Substitutions in a nanobody designed against a PIN domain protein

The target is a PIN domain-containing protein from Betaproteobacteria, possibly one domain of a longer chain. The site is largely helical and combines alanine and leucine side chains with polar glutamines. Every structure and binding effect described here is predicted by computation, not measured.

Target sequence: MRIFLDANVLFSAAKSDGAVRQLLGLLAQSGCASCVDAYVVEEARRNLAAKFPASIPYLNELLTTVEVIPTRAQPAGQATYGLPEKDRPVMAAAIAGHCDILVTGDKAHFAPLYGKRIEGVEILSPAMLGLKVLTRRS

Starting nanobody: QVQLQESGGGLVQAGGSLRLSCKASGIILSKIFTTWYRQAPGKERELVALITSDGGTATVDSVKGRFTISRDNVQNTVYLEMNNLKPEDTAVYYCNAPNFTEGKQYWGQGTQVTVSS

Co-folded model of the target and the binder:
Amino acid sequence: MRIFLDANVLFSAAKSDGAVRQLLGLLAQSGCASCVDAYVVEEARRNLAAKFPASIPYLNELLTTVEVIPTRAQPAGQATYGLPEKDRPVMAAAIAGHCDILVTGDKAHFAPLYGKRIEGVEILSPAMLGLKVLTRRS
Amino acid sequence: QVQLQESGGGLVQAGGSLRLSCKASGIILSKIFTTWYRQAPGKERELVALITSDGGTATVDSVKGRFTISRDNVQNTVYLEMNNLKPEDTAVYYCNAPNFTEGKQYWGQGTQVTVSS
């Protein structure tokens, strides 16, 4: 199962040994592949540099364990998916990278999409992803 | 020295409600994710609900809309509010605090919930 990580998930995992970092450990133990692109990496790096610069080495280490897929520019006239402009490249990259899941903590913009599947990609919150993976392990 | 202690179980009639508590010591529940599991007699332990460090929650479909997981950060306690209880909810309920990066899990002793028809 291939899982695209939004920038806020990278940020949370790099910031501290909390629930999101534990979730990435669960994904690895469950044989899931984590995927990112340069767009989400740069956003996470910018936010860490501004708020928690001491976490940058951890972000760099984390990135050695994930698959980096190509960034996708959204063509003119593309479906908006009901997302603001800044979030559309994230959805586009997850679709183009053939990810099974996009995980994001951005409730403000993604909450209407949680549990839905868009062009083969299921949109989940970190809690929903944790529940799904733990349920599959029977 | 991590300890999880469940309480609030008991006997209740179908349609009733219970609130389970999981009080932790030696670990800060607001910094990890915490889960509720249940195990009916002769069945495998099954996941019920999950809460993350930022308060995001999820529940399995069989209890969705009836059970709510929550956390009190001051009391270092996670709750499971169970409404409209059914006989099939009868089980021992366990609180779990996993640590997947170290390959460890912490479990409470469990609290019995019995729902009579």

Initially, the binder's framework (Leu47, Val60) and CDR2 (Leu50, Thr52, Ala58) cover a nonpolar patch made of target Ala127, Met128, Gly130, Leu131 and Leu134. Binder Lys31 and Phe33 in CDR1 and Ser53 in CDR2 meet target Ala19, while CDR3 residues Asn99, Phe100 and Thr101 hydrogen-bond to target Gln22. All substitutions are in the binder, and each round modifies the running best.

1. Ala58Tyr with Phe100Gly greatly reduces predicted binding, and no reliable complex is obtained. Ala58 originally rests on target Ala127, Met128 and Leu131, and Phe100 on target Gly25, Leu26, Gln29 and Leu134. Tyrosine may crowd the first patch while glycine leaves the second uncovered, but these effects cannot be separated.

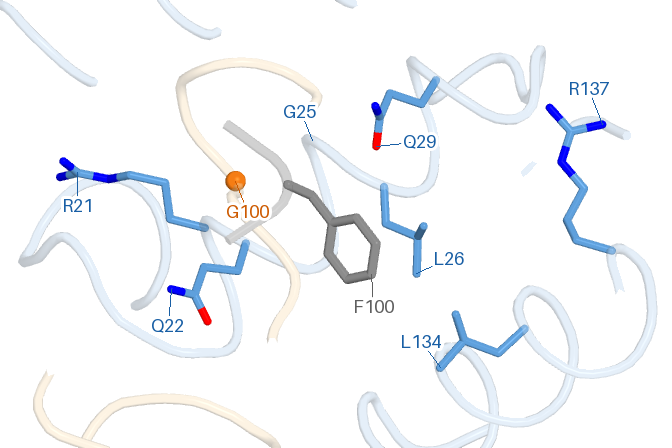
Phe100Gly near target Gln22, Leu26, Gln29 and Leu134, with the old side chain in gray, the new in orange and target residues in blue. Here and below, any dashes link polar atoms that lie close in one sampled model; the discussion ignores those that don't recur across predictions.

2. Ser53Asn with Thr101Lys gives a large predicted loss. The binding mode becomes uncertain, so only the old contacts are informative: Ser53 lies against target Ala19, and Thr101 hydrogen-bonds to target Gln22 through its backbone and side chain. Longer residues may not fit these close contacts.

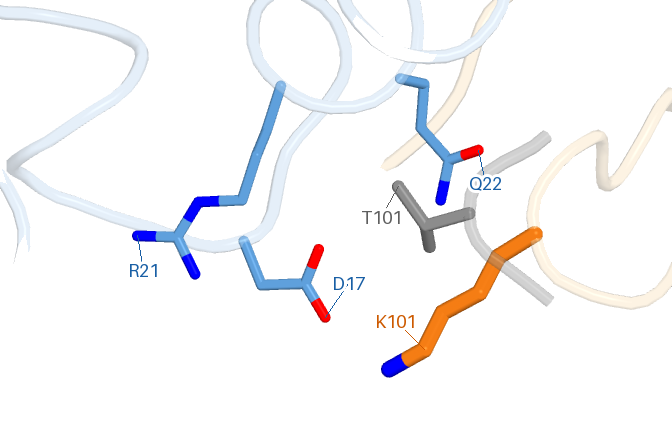
Thr101Lys with target Asp17, Arg21 and Gln22.

3. Gly56Ser with Phe100Ser is computed to be strongly unfavorable, leaving the binder without a dependable placement. Gly56 in CDR2 only grazes target Lys107 and Ala127. Removing the Phe100 ring from the target leucines is the more obvious explanation, although serine could also restrict the loop at position 56.

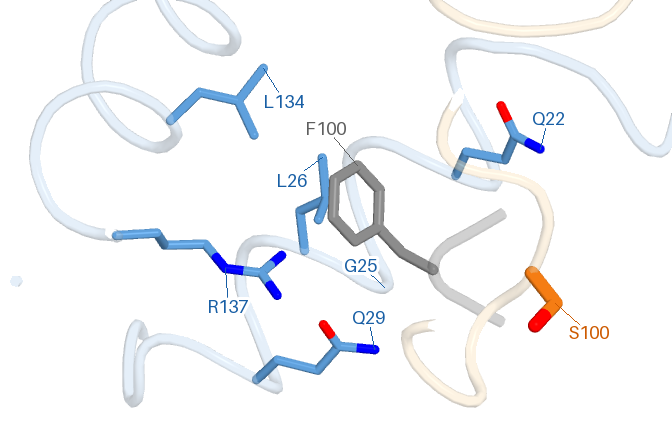
Phe100Ser with target Gly25, Leu26, Gln29 and Leu134.

4. Asn99Phe with Thr101Arg leaves predicted binding essentially unchanged. Both positions give up hydrogen bonds to target Gln22, as does the Phe100 backbone. In exchange, binder Phe99, Phe100 and Ile32 pack against that glutamine, and Arg101 forms a salt bridge with target Asp17. Gains and losses appear to cancel, and the pair is not retained.

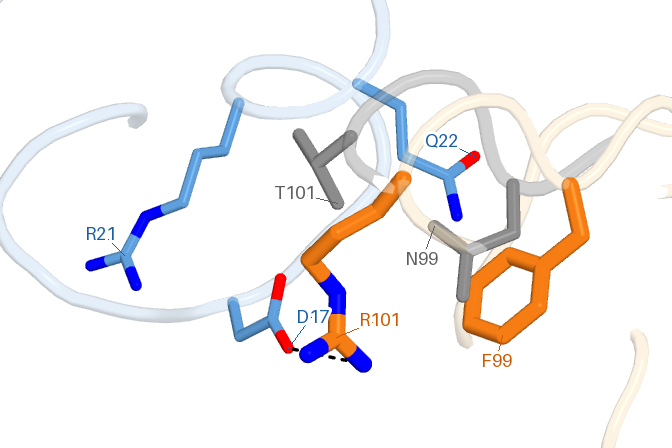
Asn99Phe and Thr101Arg with target Asp17, Arg21 and Gln22.

5. Ser53Trp with Phe100Ser yields a poorer predicted binder. Tryptophan extends the contact at position 53 from target Ala19 to Val20 and Pro126. Ser100, however, only brushes target Gln22, and binder Asn99 and Thr101 lose their hydrogen bonds to it. The added CDR2 packing seems insufficient to offset the disengagement of CDR3.

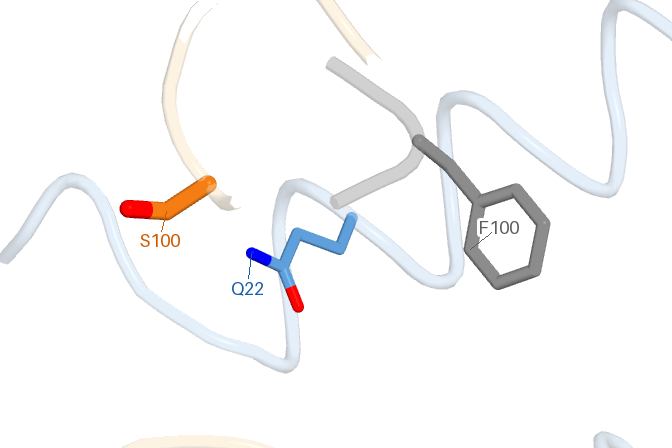
Phe100Ser beside target Gln22, with the old binder laid onto the new pose.

6. With Lys31Leu and Phe100Trp, predicted affinity falls sharply and no well-defined complex emerges. Lys31 had bonded to target Ala19 backbone to backbone, which leucine could in principle also do. Tryptophan may be too bulky for the space between target Leu26 and Leu134, though an effect on CDR1 is not excluded.

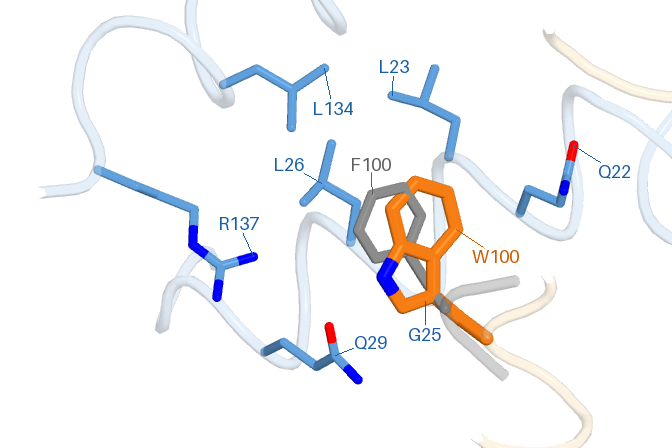
Phe100Trp with target Leu23, Leu26, Gln29 and Leu134.

7. Ile32Val with Pro98Ala, still on the starting design, gives a large predicted gain and becomes the running best. Neither position makes more than marginal contact before or after. Elsewhere, the binder's Lys31 backbone gains a hydrogen bond to target Gln22, Asp54 meets target Ala19, and Thr101 meets target Arg21. Asn99 and Phe100 lose their bonds to Gln22, and Phe100 its packing on target Gln29. A smaller side chain and release of proline's backbone constraint may let the loops settle differently, but neither substitution can be credited alone.

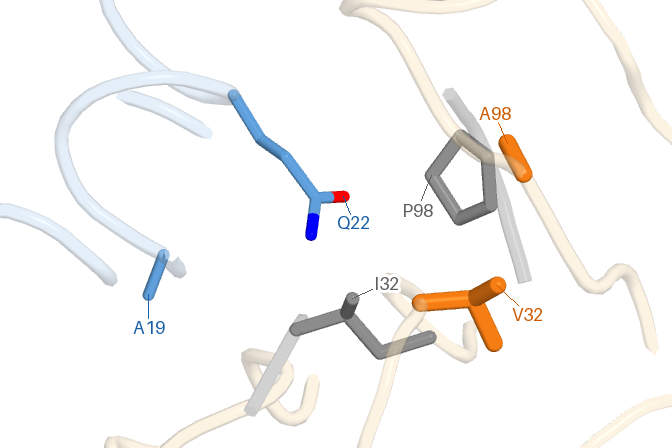
Ile32Val and Pro98Ala with target Ala19 and Gln22.

8. Gly56Asn with Phe100Leu greatly reduces predicted binding, and the variant cannot be placed with confidence. In the running best, Phe100 lies against target Gln22, Leu26 and Leu134, while Gly56 skims target Ala127. Leucine preserves hydrophobic character, so its shape or the loss of glycine's flexibility may be responsible.

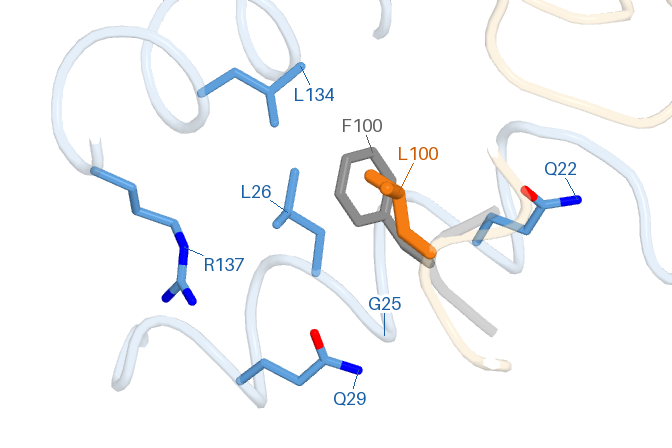
Phe100Leu with target Gln22, Leu26, Gln29 and Leu134.

9. Leu50Val with Ser53Thr makes a much poorer predicted binder. The shorter Val50 keeps target Leu131 but no longer reaches Ala127. Thr53 retains serine's hydrogen bond to the target Ala19 backbone and loses that to Gln22. Target Gln22 also trades its bond with binder Lys31 for bonds with CDR3, resembling the starting arrangement. Either the thinner packing or this exchange could contribute.

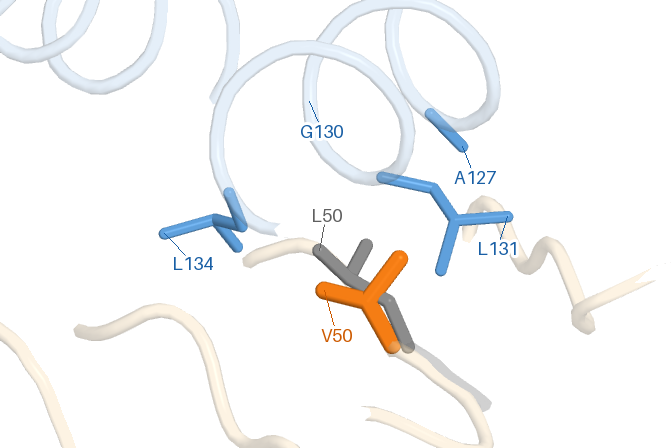
Leu50Val with target Ala127, Gly130, Leu131 and Leu134.

10. Asp54Ser with Gly56Ala produces a large predicted loss. Packing on target Ala19 dwindles to a glancing contact with Ser54, and position 56 stays at the fringe of target Ala127. These small differences do not readily explain so large an effect; the CDR2 turn may depend on aspartate or glycine for its shape.

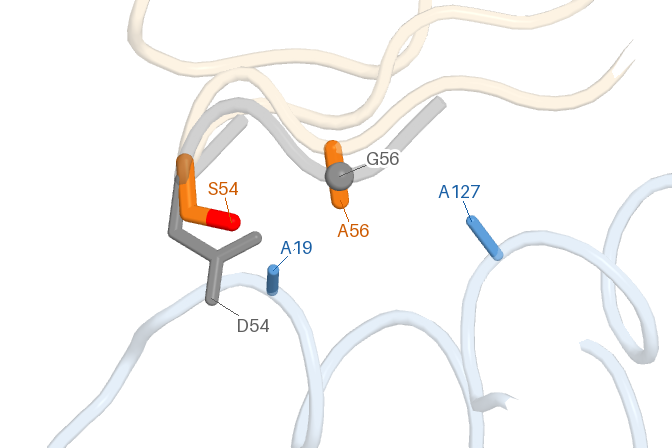
Asp54Ser and Gly56Ala with target Ala19 and Ala127.

11. Phe33Leu with Thr101Tyr is computed to be highly unfavorable, with no trustworthy bound structure. Phe33 had spanned target Ala19, Gln22 and Leu23, and Thr101 had rested on target Arg21 and Gln22. Leucine may cover the helix less fully than a flat ring, and tyrosine may be hard to accommodate.

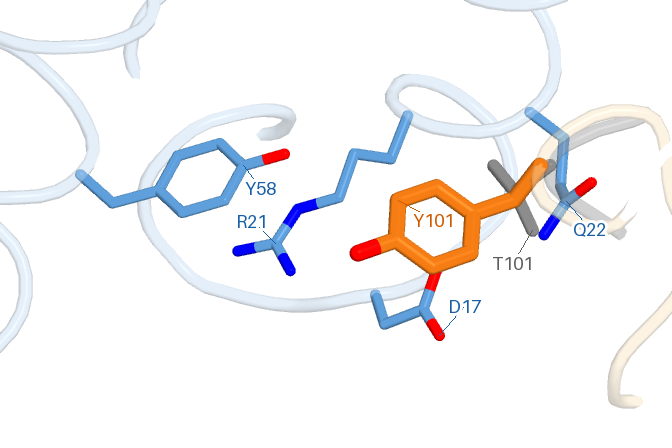
Thr101Tyr with the target's Asp17, Arg21, Gln22 and Tyr58.

12. With Ala58Arg and Asn99Asp, predicted affinity falls and the binder adopts a different pose. Position 58 leaves target Ala127, Met128 and Leu131; the arginine hydrogen-bonds to target Ser30 and approaches the like charge of target Arg137. Position 99 remains peripheral. A long, charged residue probably suits the nonpolar patch poorly.

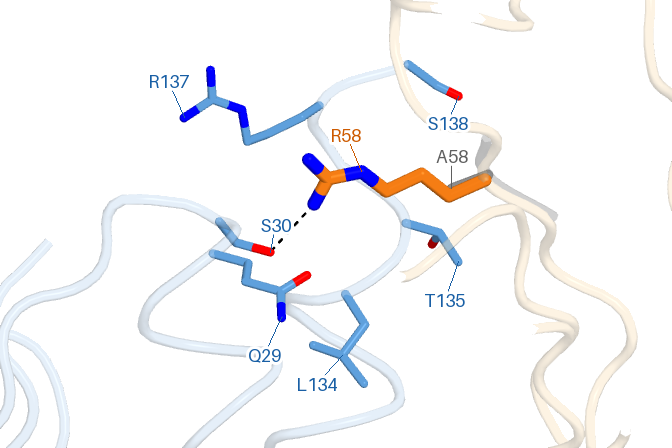
Ala58Arg with target Ser30, Leu134 and Arg137, with the old binder laid onto the new pose.

13. Ala98Leu with Phe100Ile improves predicted binding, and both join Val32 in the running best. Leu98 reaches target Leu134, previously covered by Phe100. Ile100 sits on target Gln22, Gly25 and Leu26 and keeps the backbone hydrogen bond to Gln29, while Thr101 loses its packing. Sharing this surface between aliphatic side chains may give a closer fit, although their separate contributions are unknown.

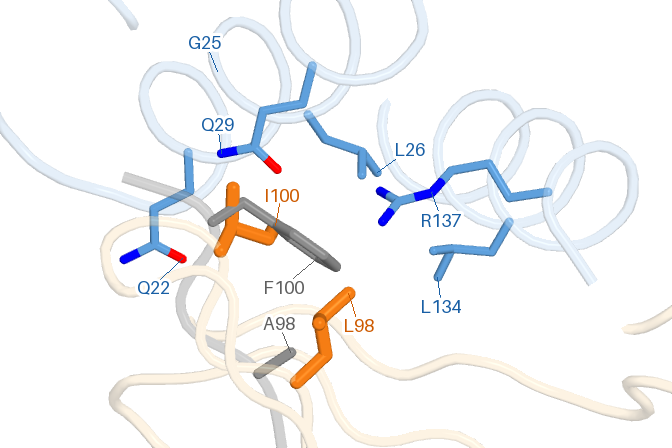
Ala98Leu and Phe100Ile with target Gln22, Gly25, Leu26, Gln29 and Leu134.

14. Val32Thr with Ile100Phe sharply reduces predicted binding. The restored phenylalanine contacts only target Leu26 and lacks the backbone bond to Gln29, perhaps because Leu98 now occupies part of its former space. Position 32 has no persistent target contact in either form, so any effect of the polar threonine is probably indirect.

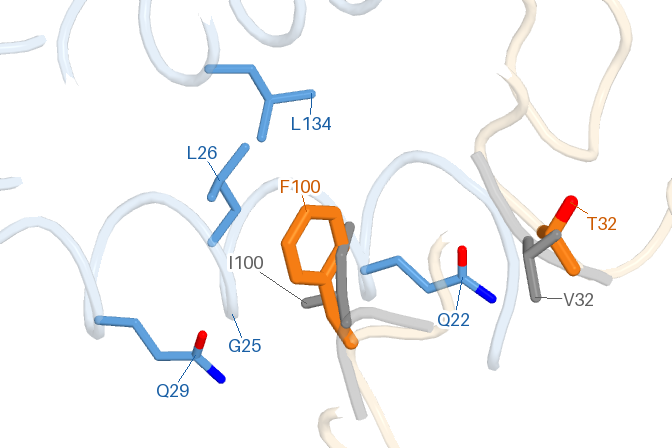
Val32Thr and Ile100Phe with target Gln22, Leu26, Gln29 and Leu134.

15. Phe33Tyr with Ser53Tyr gives a large predicted loss and an unresolved binding mode. The first adds a hydroxyl to a ring lying against target Ala19, Gln22 and Leu23. The second replaces a compact hydrogen-bond partner of Gln22 with a bulky ring. Crowding is plausible at either position.

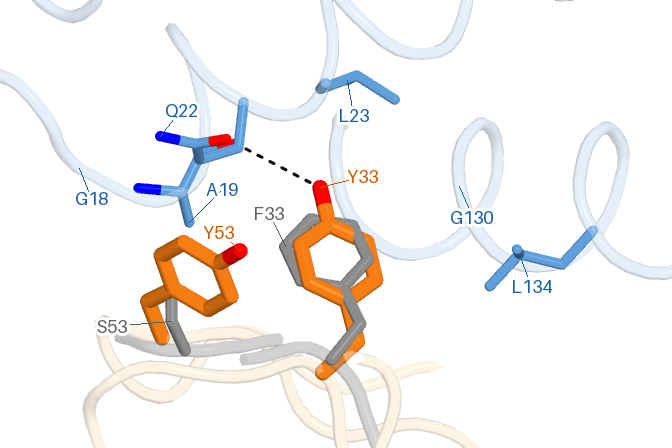
Phe33Tyr and Ser53Tyr with target Ala19, Gln22 and Leu23.

16. Phe33Gly with Gly56Met is a far poorer predicted binder, for which no convincing complex is found. Glycine removes the ring that covered target Ala19, Gln22 and Leu23, probably leaving a gap. Methionine adds bulk near target Ala127 and may also disturb the CDR2 turn.

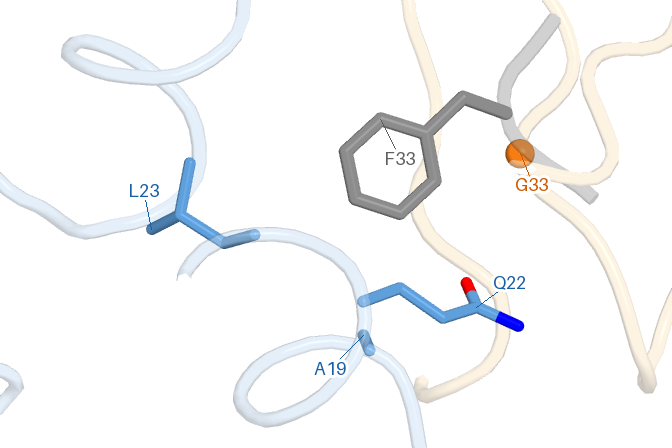
Phe33Gly with target Ala19, Gln22 and Leu23.

17. With Thr35Glu and Ser53Gly, predicted affinity falls steeply and the binder's position becomes uncertain. Thr35 lies just within reach of target Leu134, so glutamate may bury a charge beside nonpolar surface. Glycine at position 53 removes the hydroxyl that bonded to target Gln22.

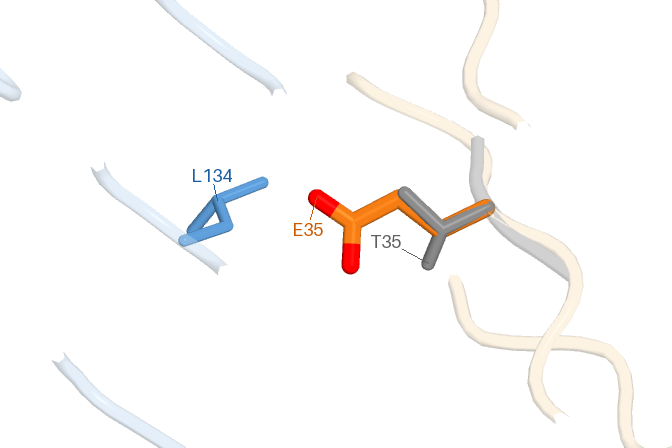
Thr35Glu beside target Leu134, with the variant laid onto the earlier design's pose.

18. Ser53Thr with Ile100Leu is computed to be strongly unfavorable. Thr53 packs against target Ala19 and bonds to its backbone instead of to Gln22, and binder Phe33 also loses contact with Gln22. Leu100 keeps target Gln22 and Leu26 but loses Gly25 and the backbone bond to Gln29. Side-chain branching appears to matter even when chemical character is conserved.

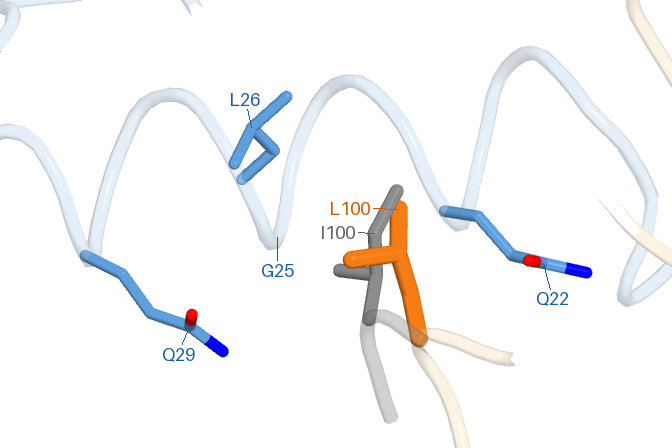
Ile100Leu with target Gln22, Gly25, Leu26 and Gln29.

The best design overall is that of round 13, carrying Ile32Val, Pro98Leu and Phe100Ile relative to the start. Its predicted binding is greatly improved, and its interface is modelled with confidence.

Final nanobody: QVQLQESGGGLVQAGGSLRLSCKASGIILSKVFTTWYRQAPGKERELVALITSDGGTATVDSVKGRFTISRDNVQNTVYLEMNNLKPEDTAVYYCNALNITEGKQYWGQGTQVTVSS

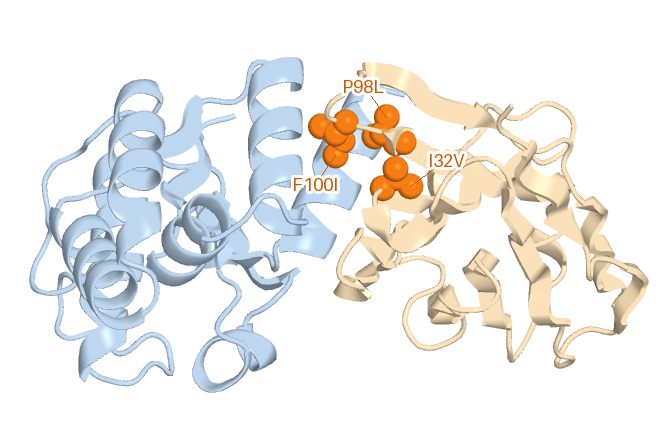
The whole final complex, with the target in pale blue, the binder in pale orange and side chains that differ from the start as orange spheres.

The predictions favor a binder that covers the target's Ala127 to Leu134 patch with mostly nonpolar side chains: Leu47, Leu50, Thr52, a small Ala58, Val60 and Leu98. Along target Ala19 to Gln29, they favor a plain aromatic ring at binder position 33, Asp54 against Ala19 and, alongside Leu98, a β-branched isoleucine at 100 whose backbone bonds to Gln29. Target Gln22 is best met by the small hydroxyl side chain of binder Ser53 and the backbone of Lys31. Binder Val32 and Gly56 may help indirectly through loop shape.

The predictions disfavor variants with very small residues at 33 or 100, bulk at 53 or 58, charge beside the nonpolar patch, or a replacement for Gly56. Because all substitutions come in pairs, these preferences for individual positions remain inferences.